# Reading a Nanobody Interface, One Replacement at a Time

What are we looking at? The target is a bacterial DUF503 domain-containing protein, and the chain shown may be only one domain of it. The binder is a nanobody, a single antibody domain that meets its target mainly through three loops, CDR1, CDR2 and CDR3. Every structure and every binding effect described here is calculated; none has been measured, and whether any of these designs truly binds is unknown.

Target sequence: MKLGTLRIVLQIPQSRSLKTKRQVVKSLKDKLKNRFNISVAEVDDNDLWQRATLGVAIVANEQVFIDQVLESVENYIASNPEVIIVDCEKAFY

Starting nanobody: QVQLVESGGGLVQPGGSLRLSCAASGFTFIDNYMYWVRQAPGKGPEWLSHMYGKAGIIKYTDSVKGRFTISRDNAKNTLYLQMNSLKPDDTAVYYCVALLRGTRGPLYWGQGTQVTVSS

Computed backbone of the complex, before any changes:
């Protein structure tokens, strides 16, 4: 059993309120959960209007598969027009 | 060591054009995040454009979309920002910024180059 994690810090420059930030983050989390078999949550910066930190986790038998999924998740987030990745850390356990 | 050195700033009239360059050393562009950020006097940083090298993703903020173009020359390890149809509101210090993938922080910033758009 292998575990992989991805911690991504996002800037959301068009957000002007906590409500707008939460809508962007919720939409992104929903899209991620629909597209990938992963766990995803906002894990830091919850009160900030223009910043969010997402945590992603996946378990599988092979680290190579986990790495491929986490890279696809990162690319999907990077393609989202509403967010800018400003920190990204991947780890395997 | 990561180093970023911007150049190409200057004084230009409204409607004019400038091309900014960012010479980079100590890392490979293709696998990392590259950004252009500007800061006008008394304002917070504005993230204008970014390039995620591995996937080839390029994004622009709405205020510069259609006027500014980010590009790179991998052989010269140099990032460019072509700025057309410049307006007084584009007056700022322009920074080249990098985020190295695979480890936590930090963002690496160049020293910046001044762009002034005035009659």
């Amino acid at each position: 059993m292998k575990l992989g994690t991805l911690r991504i810090v996002l800037q959301i420059p068009q957000s002007r309120s906590l409500k707008t930030k939460r809508q962007v983050v919720k939409s992104l989390k929903d899209k991620l959960k629909n597209r990938f078999n992963i766990s995803v949550a906002e894990v830091d910066d919850n009160d900030l209007w223009q910043r969010a930190t997402l945590g992603v986790a996946i378990v599988a038998n092979e680290q190579v598969f986990i790495d491929q999924v986490l890279e696809s998740v990162e690319n999907y987030i990077a393609s989202n027009p509403e967010v800018i990745i400003v920190d990204c850390e991947k780890a395997f356990y | 060591q990561v180093q970023l050195v911007e150049s190409g700033g200057g004084l230009v009239q409204p409607g004019g054009s400038l091309r900014l360059s960012c010479a980079a050393s100590g890392f490979t562009f293709i696998d990392n995040y590259m950004y252009w950020v500007r800061q006008a006097p008394g304002k917070g940083p504005e993230w204008l454009s970014h390039m995620y090298g591995k996937a080839g993703i390029i994004k622009y903020t709405d205020s510069v979309k259609g006027r500014f173009t980010i590009s790179r020359d991998n052989a010269k390890n140099t990032l460019y920002l072509q700025m057309n149809s410049l307006k007084p509101d584009d007056t700022a210090v322009y920074y080249c910024v990098a985020l190295l993938r695979g480890t936590r922080g930090p963002l690496y910033w160049g020293q910046g180059t001044q762009v002034t758009v005035s009659s």

Residues are numbered sequentially along each chain. Where does the nanobody sit? It is modelled against a target helix containing Glu71, Glu74, Asn75 and Ala78, and beside it a strand running from Ile84 to Lys90. The site is mixed. Ile84, Ile85 and Val86 offer greasy surface, while Glu71, Glu74, Asp87 and Glu89 bring negative charge. Lys90, and Arg7 nearby, are positive.

Each candidate is compared with the parent sequence, meaning the best design so far. Try to answer each question before reading on.

## 1. p.Tyr52Phe plus p.Arg104Thr

Does p.Tyr52Phe plus p.Arg104Thr, one replacement in CDR2 and one in CDR3, weaken the predicted interaction between binder and target?

Yes, the interaction is predicted to weaken, and the parent sequence stays. In the parent, binder Tyr52 hydrogen-bonds to target Asn75 and rests against Ala78, while binder Arg104 lies along target Glu89, with Arg7 uncomfortably near. Phe52 lacks the hydroxyl and Thr104 lacks the charge, so either loss could matter. The model places neither new side chain reliably, and the pair cannot be separated.

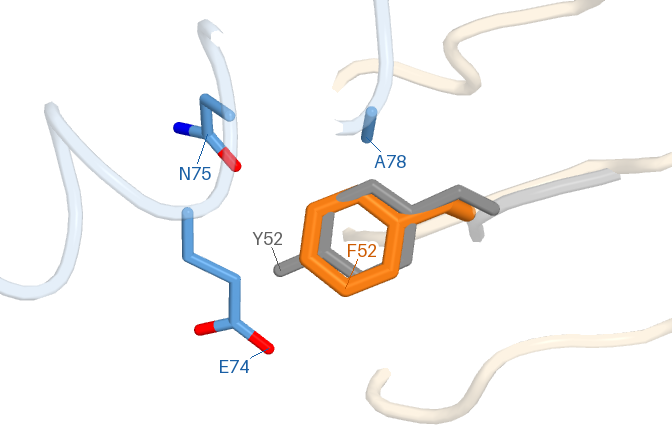
Binder position 52 in p.Tyr52Phe, old side chain gray and new one orange, with target Glu74, Asn75 and Ala78 in blue. Each close-up shows one of several predicted models, with close polar atoms joined by dashes; some don't hold up in repeat predictions, and the text doesn't count them.

## 2. p.Arg104Ile

Suppose p.Arg104Ile alone were introduced into CDR3. What would happen to the predicted binding?

It would probably weaken, so the parent sequence is kept. Arg104 packs against target Glu89, though it also sits near the like charge of target Arg7. Ile104 is greasy and uncharged, and a likely reason for the loss is that it offers nothing to an acidic neighbour. Its own contacts cannot be read with confidence.

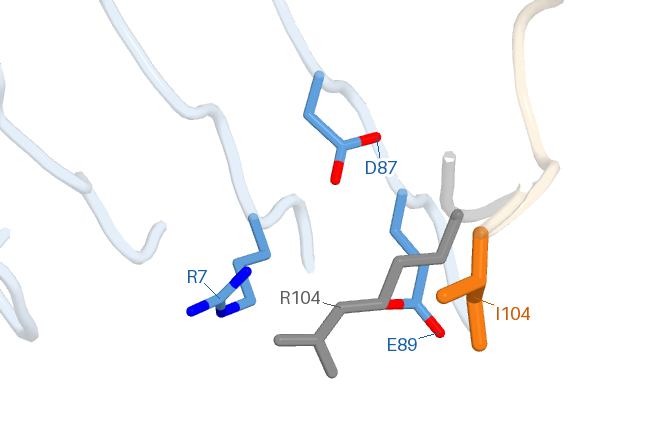
Binder position 104 in p.Arg104Ile, with target Arg7, Asp87 and Glu89.

## 3. p.Arg101Phe plus p.Gly105Asn

In which direction would p.Arg101Phe plus p.Gly105Asn, both in CDR3, shift predicted affinity for the target?

Downward, and by a large margin; the parent sequence stands. Binder Arg101 forms a salt bridge with target Glu74, despite having Lys90 close by. Phe101 cannot carry that charge, which may explain part of the drop. Gly105 makes only slight contact with target Asp87, but its replacement could still contribute. Neither new residue has a dependable modelled position.

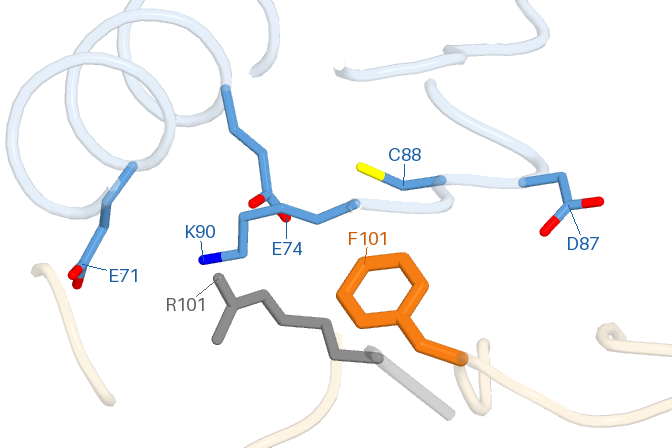
Binder position 101 in p.Arg101Phe, with target Glu71, Glu74, Asp87, Cys88 and Lys90.

## 4. p.Arg101Trp

Does p.Arg101Trp, now the only replacement, make the predicted binder–target association less stable?

Yes, it is expected to become less stable, and the parent sequence is unchanged. The salt bridge from binder Arg101 to target Glu74 needs a positive charge. Trp101 is large and aromatic but neutral, so the lost charge is the simplest inference. Where the new ring goes remains uncertain.

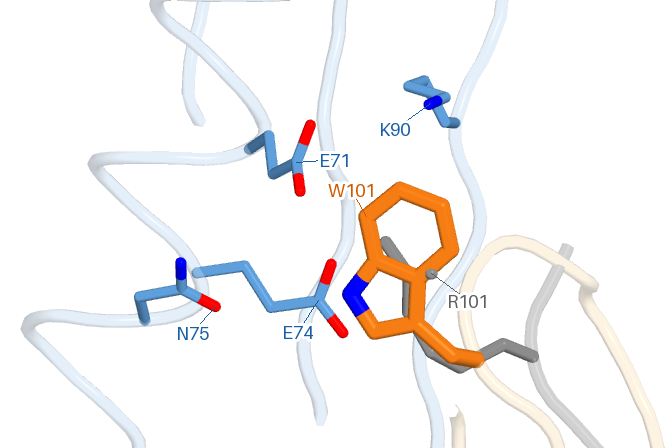
Binder position 101 in p.Arg101Trp, with target Glu71, Glu74, Asn75 and Lys90.

## 5. p.Arg101Ser

How, would p.Arg101Ser change predicted binding to the target?

It erodes it, and the parent sequence remains in place. Ser101 is small and polar where Trp101 was large and aromatic, yet both are predicted to do worse than arginine. What they share is the absence of a positive charge to pair with target Glu74. Again, the model gives no trustworthy contacts for the new residue.

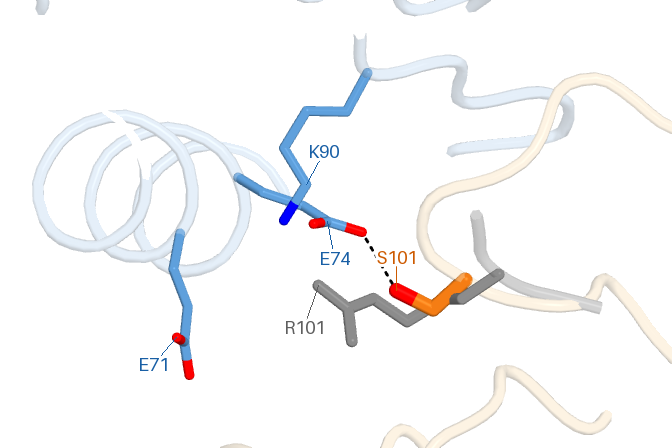
Binder position 101 in p.Arg101Ser, with target Glu71, Glu74 and Lys90.

## 6. p.Tyr52Met

Does p.Tyr52Met, in CDR2, weaken the predicted interaction?

No, the interaction is essentially unaffected by prediction, and without a gain the parent sequence is retained. Tyr52 hydrogen-bonds to target Asn75 and packs on Asn75 and Ala78. Met52 gives up the hydrogen bond but packs on those same two residues and on Glu74. Elsewhere, binder Leu99 picks up contact with target Ile85. Perhaps the added packing offsets the lost polar contact.

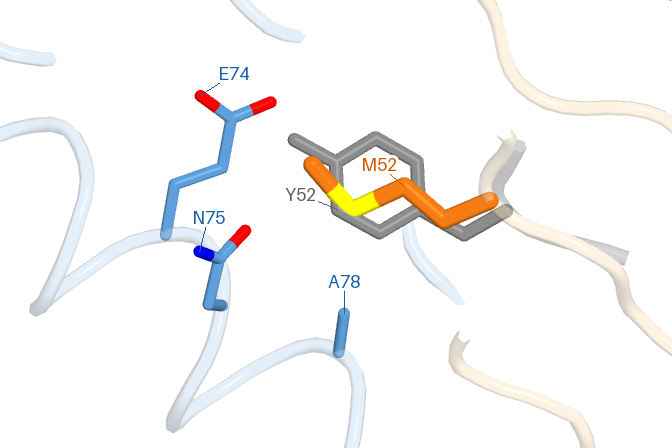
Binder position 52 in p.Tyr52Met, with target Glu74, Asn75 and Ala78.

## 7. p.Thr103Asp

Suppose p.Thr103Asp were introduced into CDR3. What would happen to the predicted binding?

It would probably weaken; the parent sequence carries on. Binder Thr103 makes only marginal contact with target Cys88, so little direct contact is at stake. Asp103 does bring a negative charge towards a target surface that already holds several acids, and repulsion is a plausible cause. With no secure position for Asp103, that stays tentative.

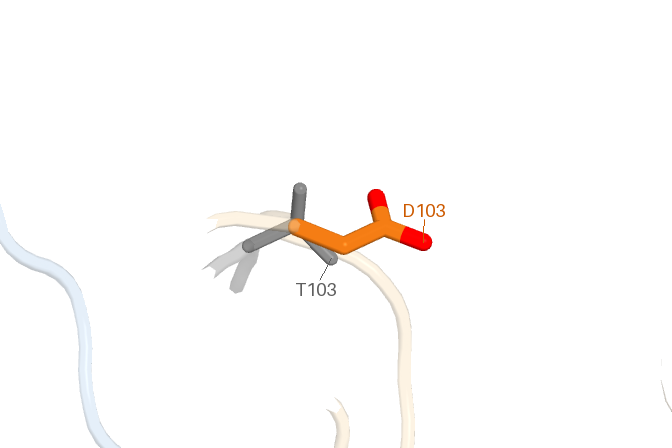
Binder position 103 in p.Thr103Asp, where no target residue is close enough to be drawn.

## 8. p.Tyr33Ala

In which direction would p.Tyr33Ala, in CDR1, shift predicted affinity?

Upward, and by a large margin, so Ala33 is carried forward in a new parent sequence. This may surprise you. Tyr33 hydrogen-bonds to target Glu74 and packs on Ile85, whereas Ala33 has no lasting contact with the target at all. But binder Tyr52 now takes up both of those partners, and binder His50 gains a hydrogen bond to the backbone of target Ala78. Perhaps the smaller residue makes room for this rearrangement.

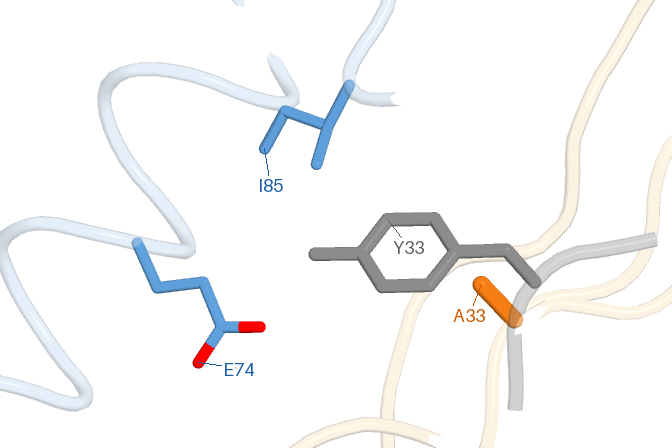
Binder position 33 in p.Tyr33Ala, with target Glu74 and Ile85.

## 9. p.Leu99Trp

Does p.Leu99Trp, in CDR3, make the predicted association less stable?

Yes, much less stable, and the parent sequence with Ala33 stays. Binder Leu99 packs on target Ile85, Val86 and Asp87. Tryptophan is also greasy, so greasiness alone cannot be the issue; its much greater size may simply not fit. The new contacts are not modelled with confidence.

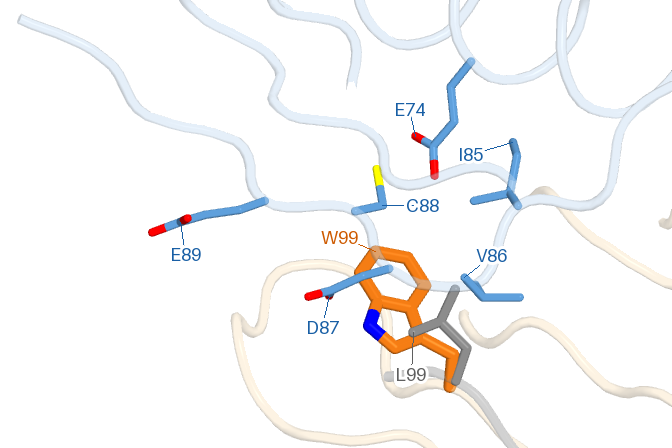
Binder position 99 in p.Leu99Trp, laid onto the parent's pose, with target Glu74, Ile85, Val86, Asp87, Cys88 and Glu89.

## 10. p.Leu107Asn

How would p.Leu107Asn, late in CDR3, change predicted binding?

It erodes it badly, leaving the parent sequence as it was. Leu107 packs on target Val86, which Asn107 only grazes; a polar side chain is probably a poor partner for valine. Binder Arg104 does gain a salt bridge with target Glu89. Against that, binder Arg101 loses one with Glu71, and the backbone of binder Gly102 loses its hydrogen bonds to the backbone of target Cys88 and Lys90.

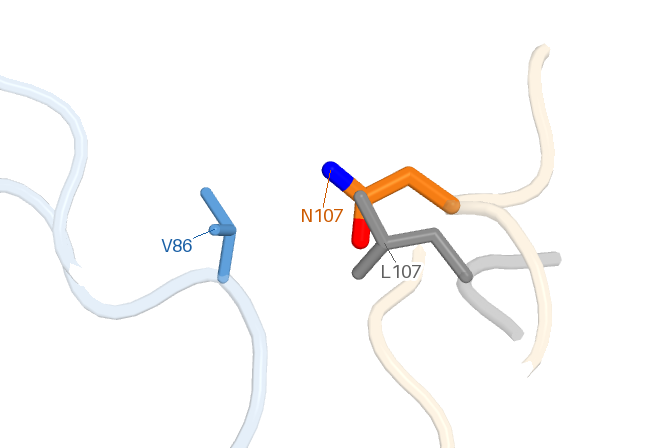
Binder position 107 in p.Leu107Asn, with target Val86.

## 11. p.Leu107Phe

Does p.Leu107Phe weaken the predicted interaction, given that it keeps the position greasy?

Yes, it is predicted to weaken it greatly, so the parent sequence holds. The old contact is again Leu107 against target Val86. Phenylalanine is not polar, so the explanation offered for asparagine will not serve here; its larger ring may be too bulky for the space. No firm position emerges for it.

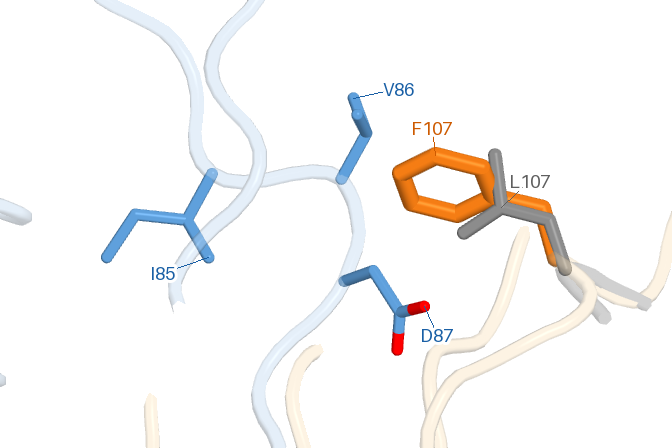
Binder position 107 in p.Leu107Phe, laid onto the parent's pose, with target Ile85, Val86 and Asp87.

## 12. p.His50Leu plus p.Ile57Gln

Suppose p.His50Leu plus p.Ile57Gln were introduced together into CDR2. What would happen to the predicted binding?

It would likely weaken severely, and the parent sequence persists. Binder His50 hydrogen-bonds to the backbone of target Ala78, and binder Ile57 packs on Asn75, Ala78 and Ser79. Leu50 cannot make a side-chain hydrogen bond, and Gln57 is polar where isoleucine is greasy. Either could be responsible; the model shows no clear contacts for them.

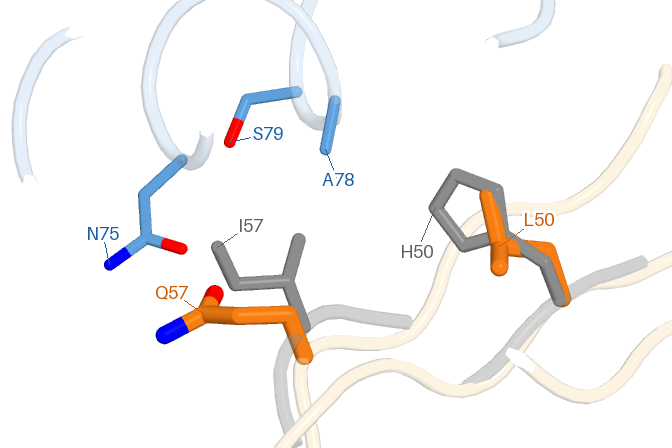
Binder positions 50 and 57 in p.His50Leu plus p.Ile57Gln, laid onto the parent's pose, with target Asn75, Ala78 and Ser79.

## 13. p.Leu99Phe

In which direction would p.Leu99Phe shift predicted affinity?

Sharply downward, with the parent sequence unchanged. Phe99 keeps contact with target Val86 and Asp87 and adds Cys88, but gives up Ile85. Binder His50 also stops packing on target Ala78, and the backbone hydrogen bonds from binder Gly102 to Cys88 and Lys90 disappear. The larger aromatic side chain may disturb its surroundings, in keeping with the tryptophan result.

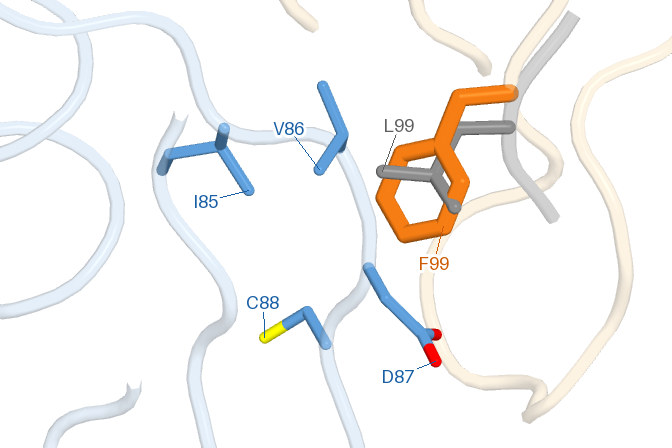
Binder position 99 in p.Leu99Phe, with target Ile85, Val86, Asp87 and Cys88.

## 14. p.Tyr52Ile

Does p.Tyr52Ile make the predicted association less stable?

Yes, markedly less stable, and the parent sequence is kept. Since the arrival of Ala33, binder Tyr52 hydrogen-bonds to target Glu74 and packs on Glu74, Ala78 and Ile85. Ile52 has no polar group in its side chain to replace that hydrogen bond, a likely part of the cost. Its actual contacts are unclear.

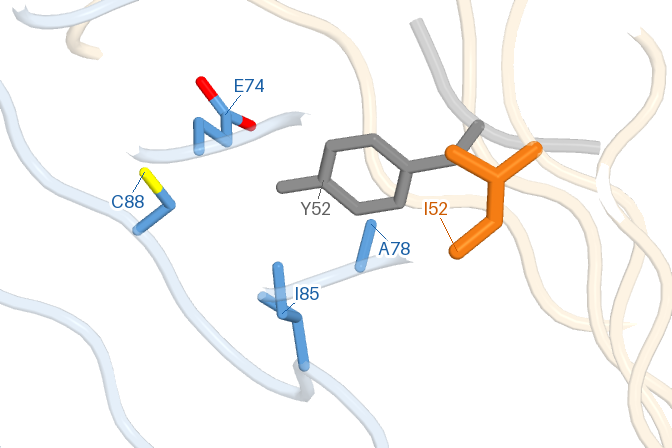
Binder position 52 in p.Tyr52Ile, with target Glu74, Ala78, Ile85 and Cys88.

## 15. p.Gly102Tyr

How would p.Gly102Tyr, in CDR3, change predicted binding?

It boosts it, and Tyr102 joins Ala33 in a new parent sequence. Gly102 has no side chain and touches the target through backbone hydrogen bonds to Cys88 and Lys90. Tyr102 keeps the one to Cys88, hydrogen-bonds to target Glu74, and packs on Glu74, Cys88, Glu89 and Lys90. Binder Arg104 gains a salt bridge with Glu89, while binder Arg101 loses its own with Glu71. The broad new side-chain contact probably outweighs what is lost.

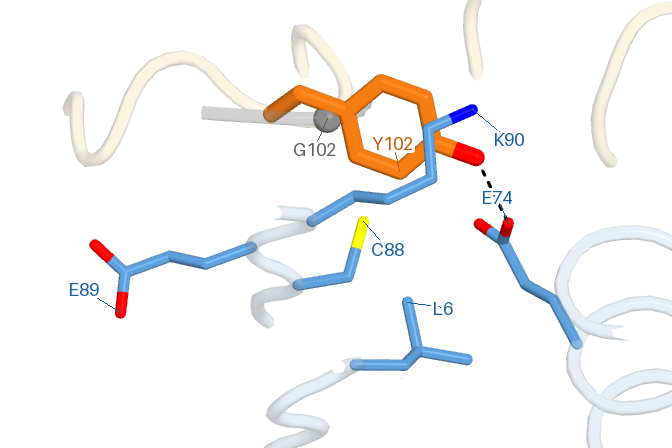
Binder position 102 in p.Gly102Tyr, with target Leu6, Glu74, Cys88, Glu89 and Lys90.

## 16. p.Lys54Arg plus p.Lys59Met

Does p.Lys54Arg plus p.Lys59Met, both in CDR2, weaken the predicted interaction?

No, the interaction is predicted to tighten, and both replacements pass into a new parent sequence. Binder Lys59 hydrogen-bonds to the backbone of target Ala78, Asn80 and Val83; Met59 instead packs on Ser79 and Pro81. Position 54 has little contact before and no steady contact after. Greasy packing by Met59 may help, but the two replacements are not tested apart.

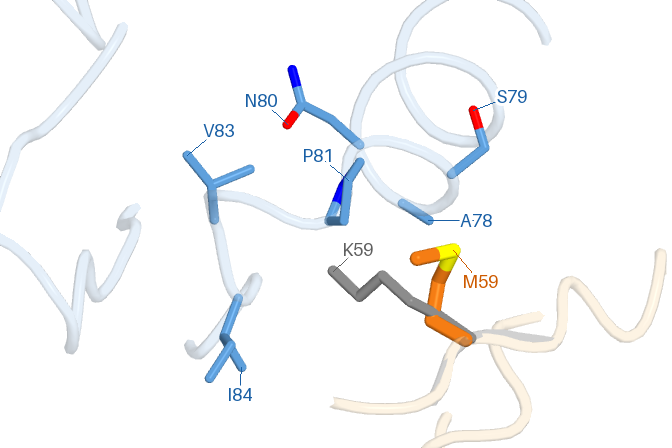
Binder position 59 in p.Lys59Met, with target Ala78, Ser79, Asn80, Pro81, Val83 and Ile84.

## 17. p.Tyr35His plus p.Tyr52Gly

Suppose p.Tyr35His plus p.Tyr52Gly were introduced, one in CDR1 and one in CDR2. What would happen to the predicted binding?

It would probably weaken drastically, so the parent sequence stays. Binder Tyr35 packs on target Ile84 and hydrogen-bonds to the backbone of Ile85; binder Tyr52 serves Glu74, Ala78 and Ile85. Gly52 has no side chain to do that work, and His35 is smaller than tyrosine. The shares of blame are unknown, and the new contacts are unresolved.

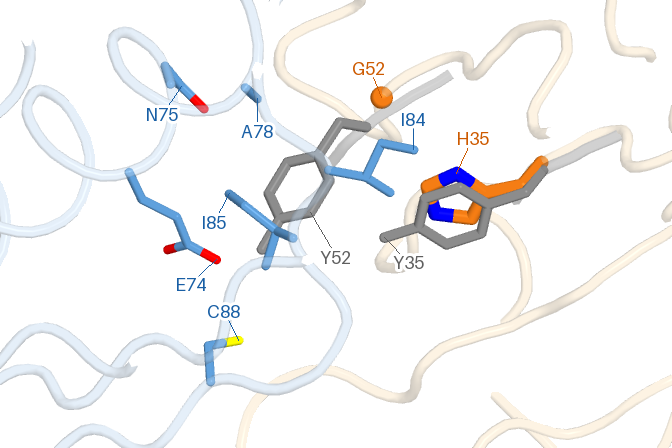
Binder positions 35 and 52 in p.Tyr35His plus p.Tyr52Gly, laid onto the parent's pose, with target Glu74, Asn75, Ala78, Ile84, Ile85 and Cys88.

## 18. p.Leu99Arg

In which direction would p.Leu99Arg shift predicted affinity, with so many acids nearby?

Far downward, and the parent sequence remains. Arg99 does find a salt bridge with target Glu74 and a hydrogen bond to the backbone of Cys88. Yet it loses the packing on Ile85 and Val86, and binder Leu107 comes away from Val86 too. The new charge apparently does not repay the lost greasy contact.

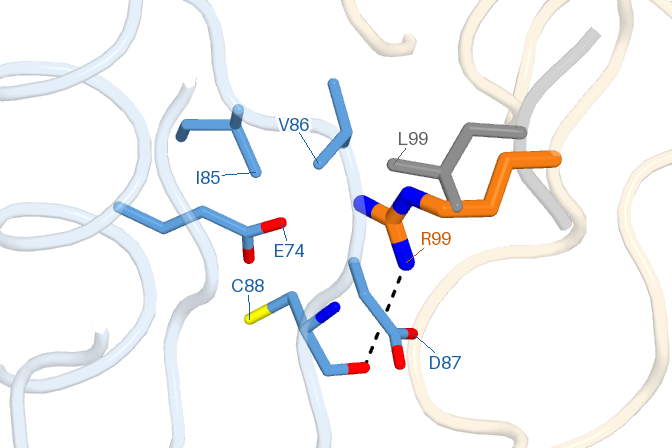
Binder position 99 in p.Leu99Arg, with target Glu74, Ile85, Val86, Asp87 and Cys88.

## 19. p.Tyr35Arg

Does p.Tyr35Arg, in CDR1, make the predicted association less stable?

Yes, far less stable, and the parent sequence is not replaced. Arg35 still packs on target Ile84 but loses the hydrogen bond to the backbone of Ile85. The whole modelled pose shifts, and binder Arg104 loses its salt bridge with target Glu89. A charged side chain is probably ill suited to this greasy spot.

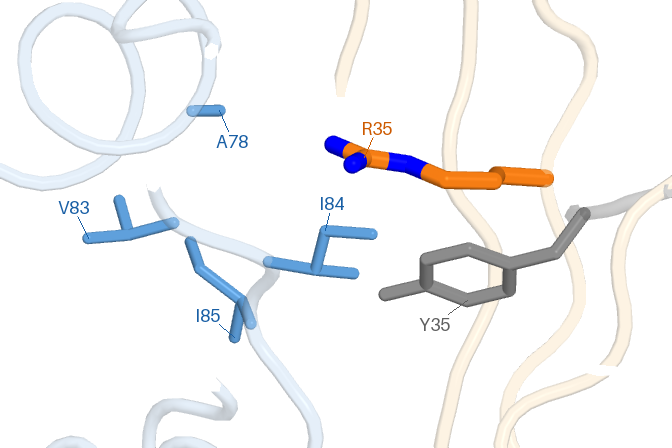
Binder position 35 in p.Tyr35Arg, with target Ala78, Val83, Ile84 and Ile85.

## What this target wants from a binder

Which design comes out on top? It is the one carrying p.Tyr33Ala, p.Gly102Tyr, p.Lys54Arg and p.Lys59Met, predicted to bind far better than the starting nanobody.

Best design: QVQLVESGGGLVQPGGSLRLSCAASGFTFIDNAMYWVRQAPGKGPEWLSHMYGRAGIIMYTDSVKGRFTISRDNAKNTLYLQMNSLKPDDTAVYYCVALLRYTRGPLYWGQGTQVTVSS

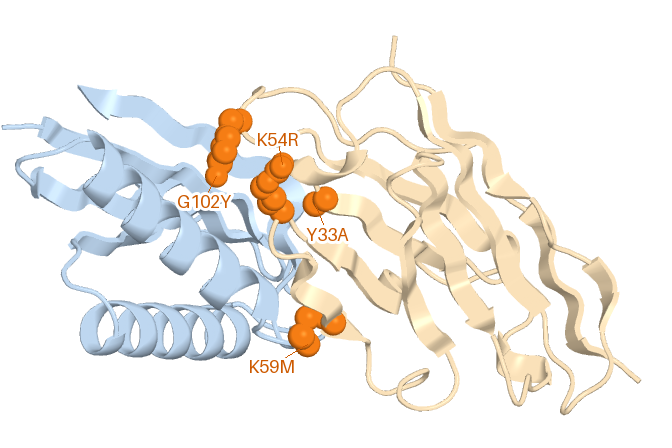
The whole final complex, target pale blue and binder pale orange, with the side chains that differ from the start shown as orange spheres.

What do the predictions favor? Against the greasy strand, they favor leucine at binder positions 99 and 107. Larger side chains do badly at both, as do arginine at 99 and asparagine at 107. Tyrosine suits position 35, where arginine fails; histidine was tried only alongside another change.

Facing the acidic helix, position 101 wants arginine, since neutral replacements lose ground whether large or small. Arginine also looks preferable to isoleucine at 104, near target Glu89. An added acid at 103 is best avoided.

Tyrosine at 102 appears valuable for its wide contact. At 52, tyrosine matters more once position 33 is alanine: methionine matched it before that change, while isoleucine fell well short after it. Small is better than tyrosine at 33, a reminder that losing a contact can pay if neighbours make better ones.

Some lessons stay open. Methionine at 59 is favored only together with arginine at 54, and His50 and Ile57 seem worth keeping, though they were changed only as a pair.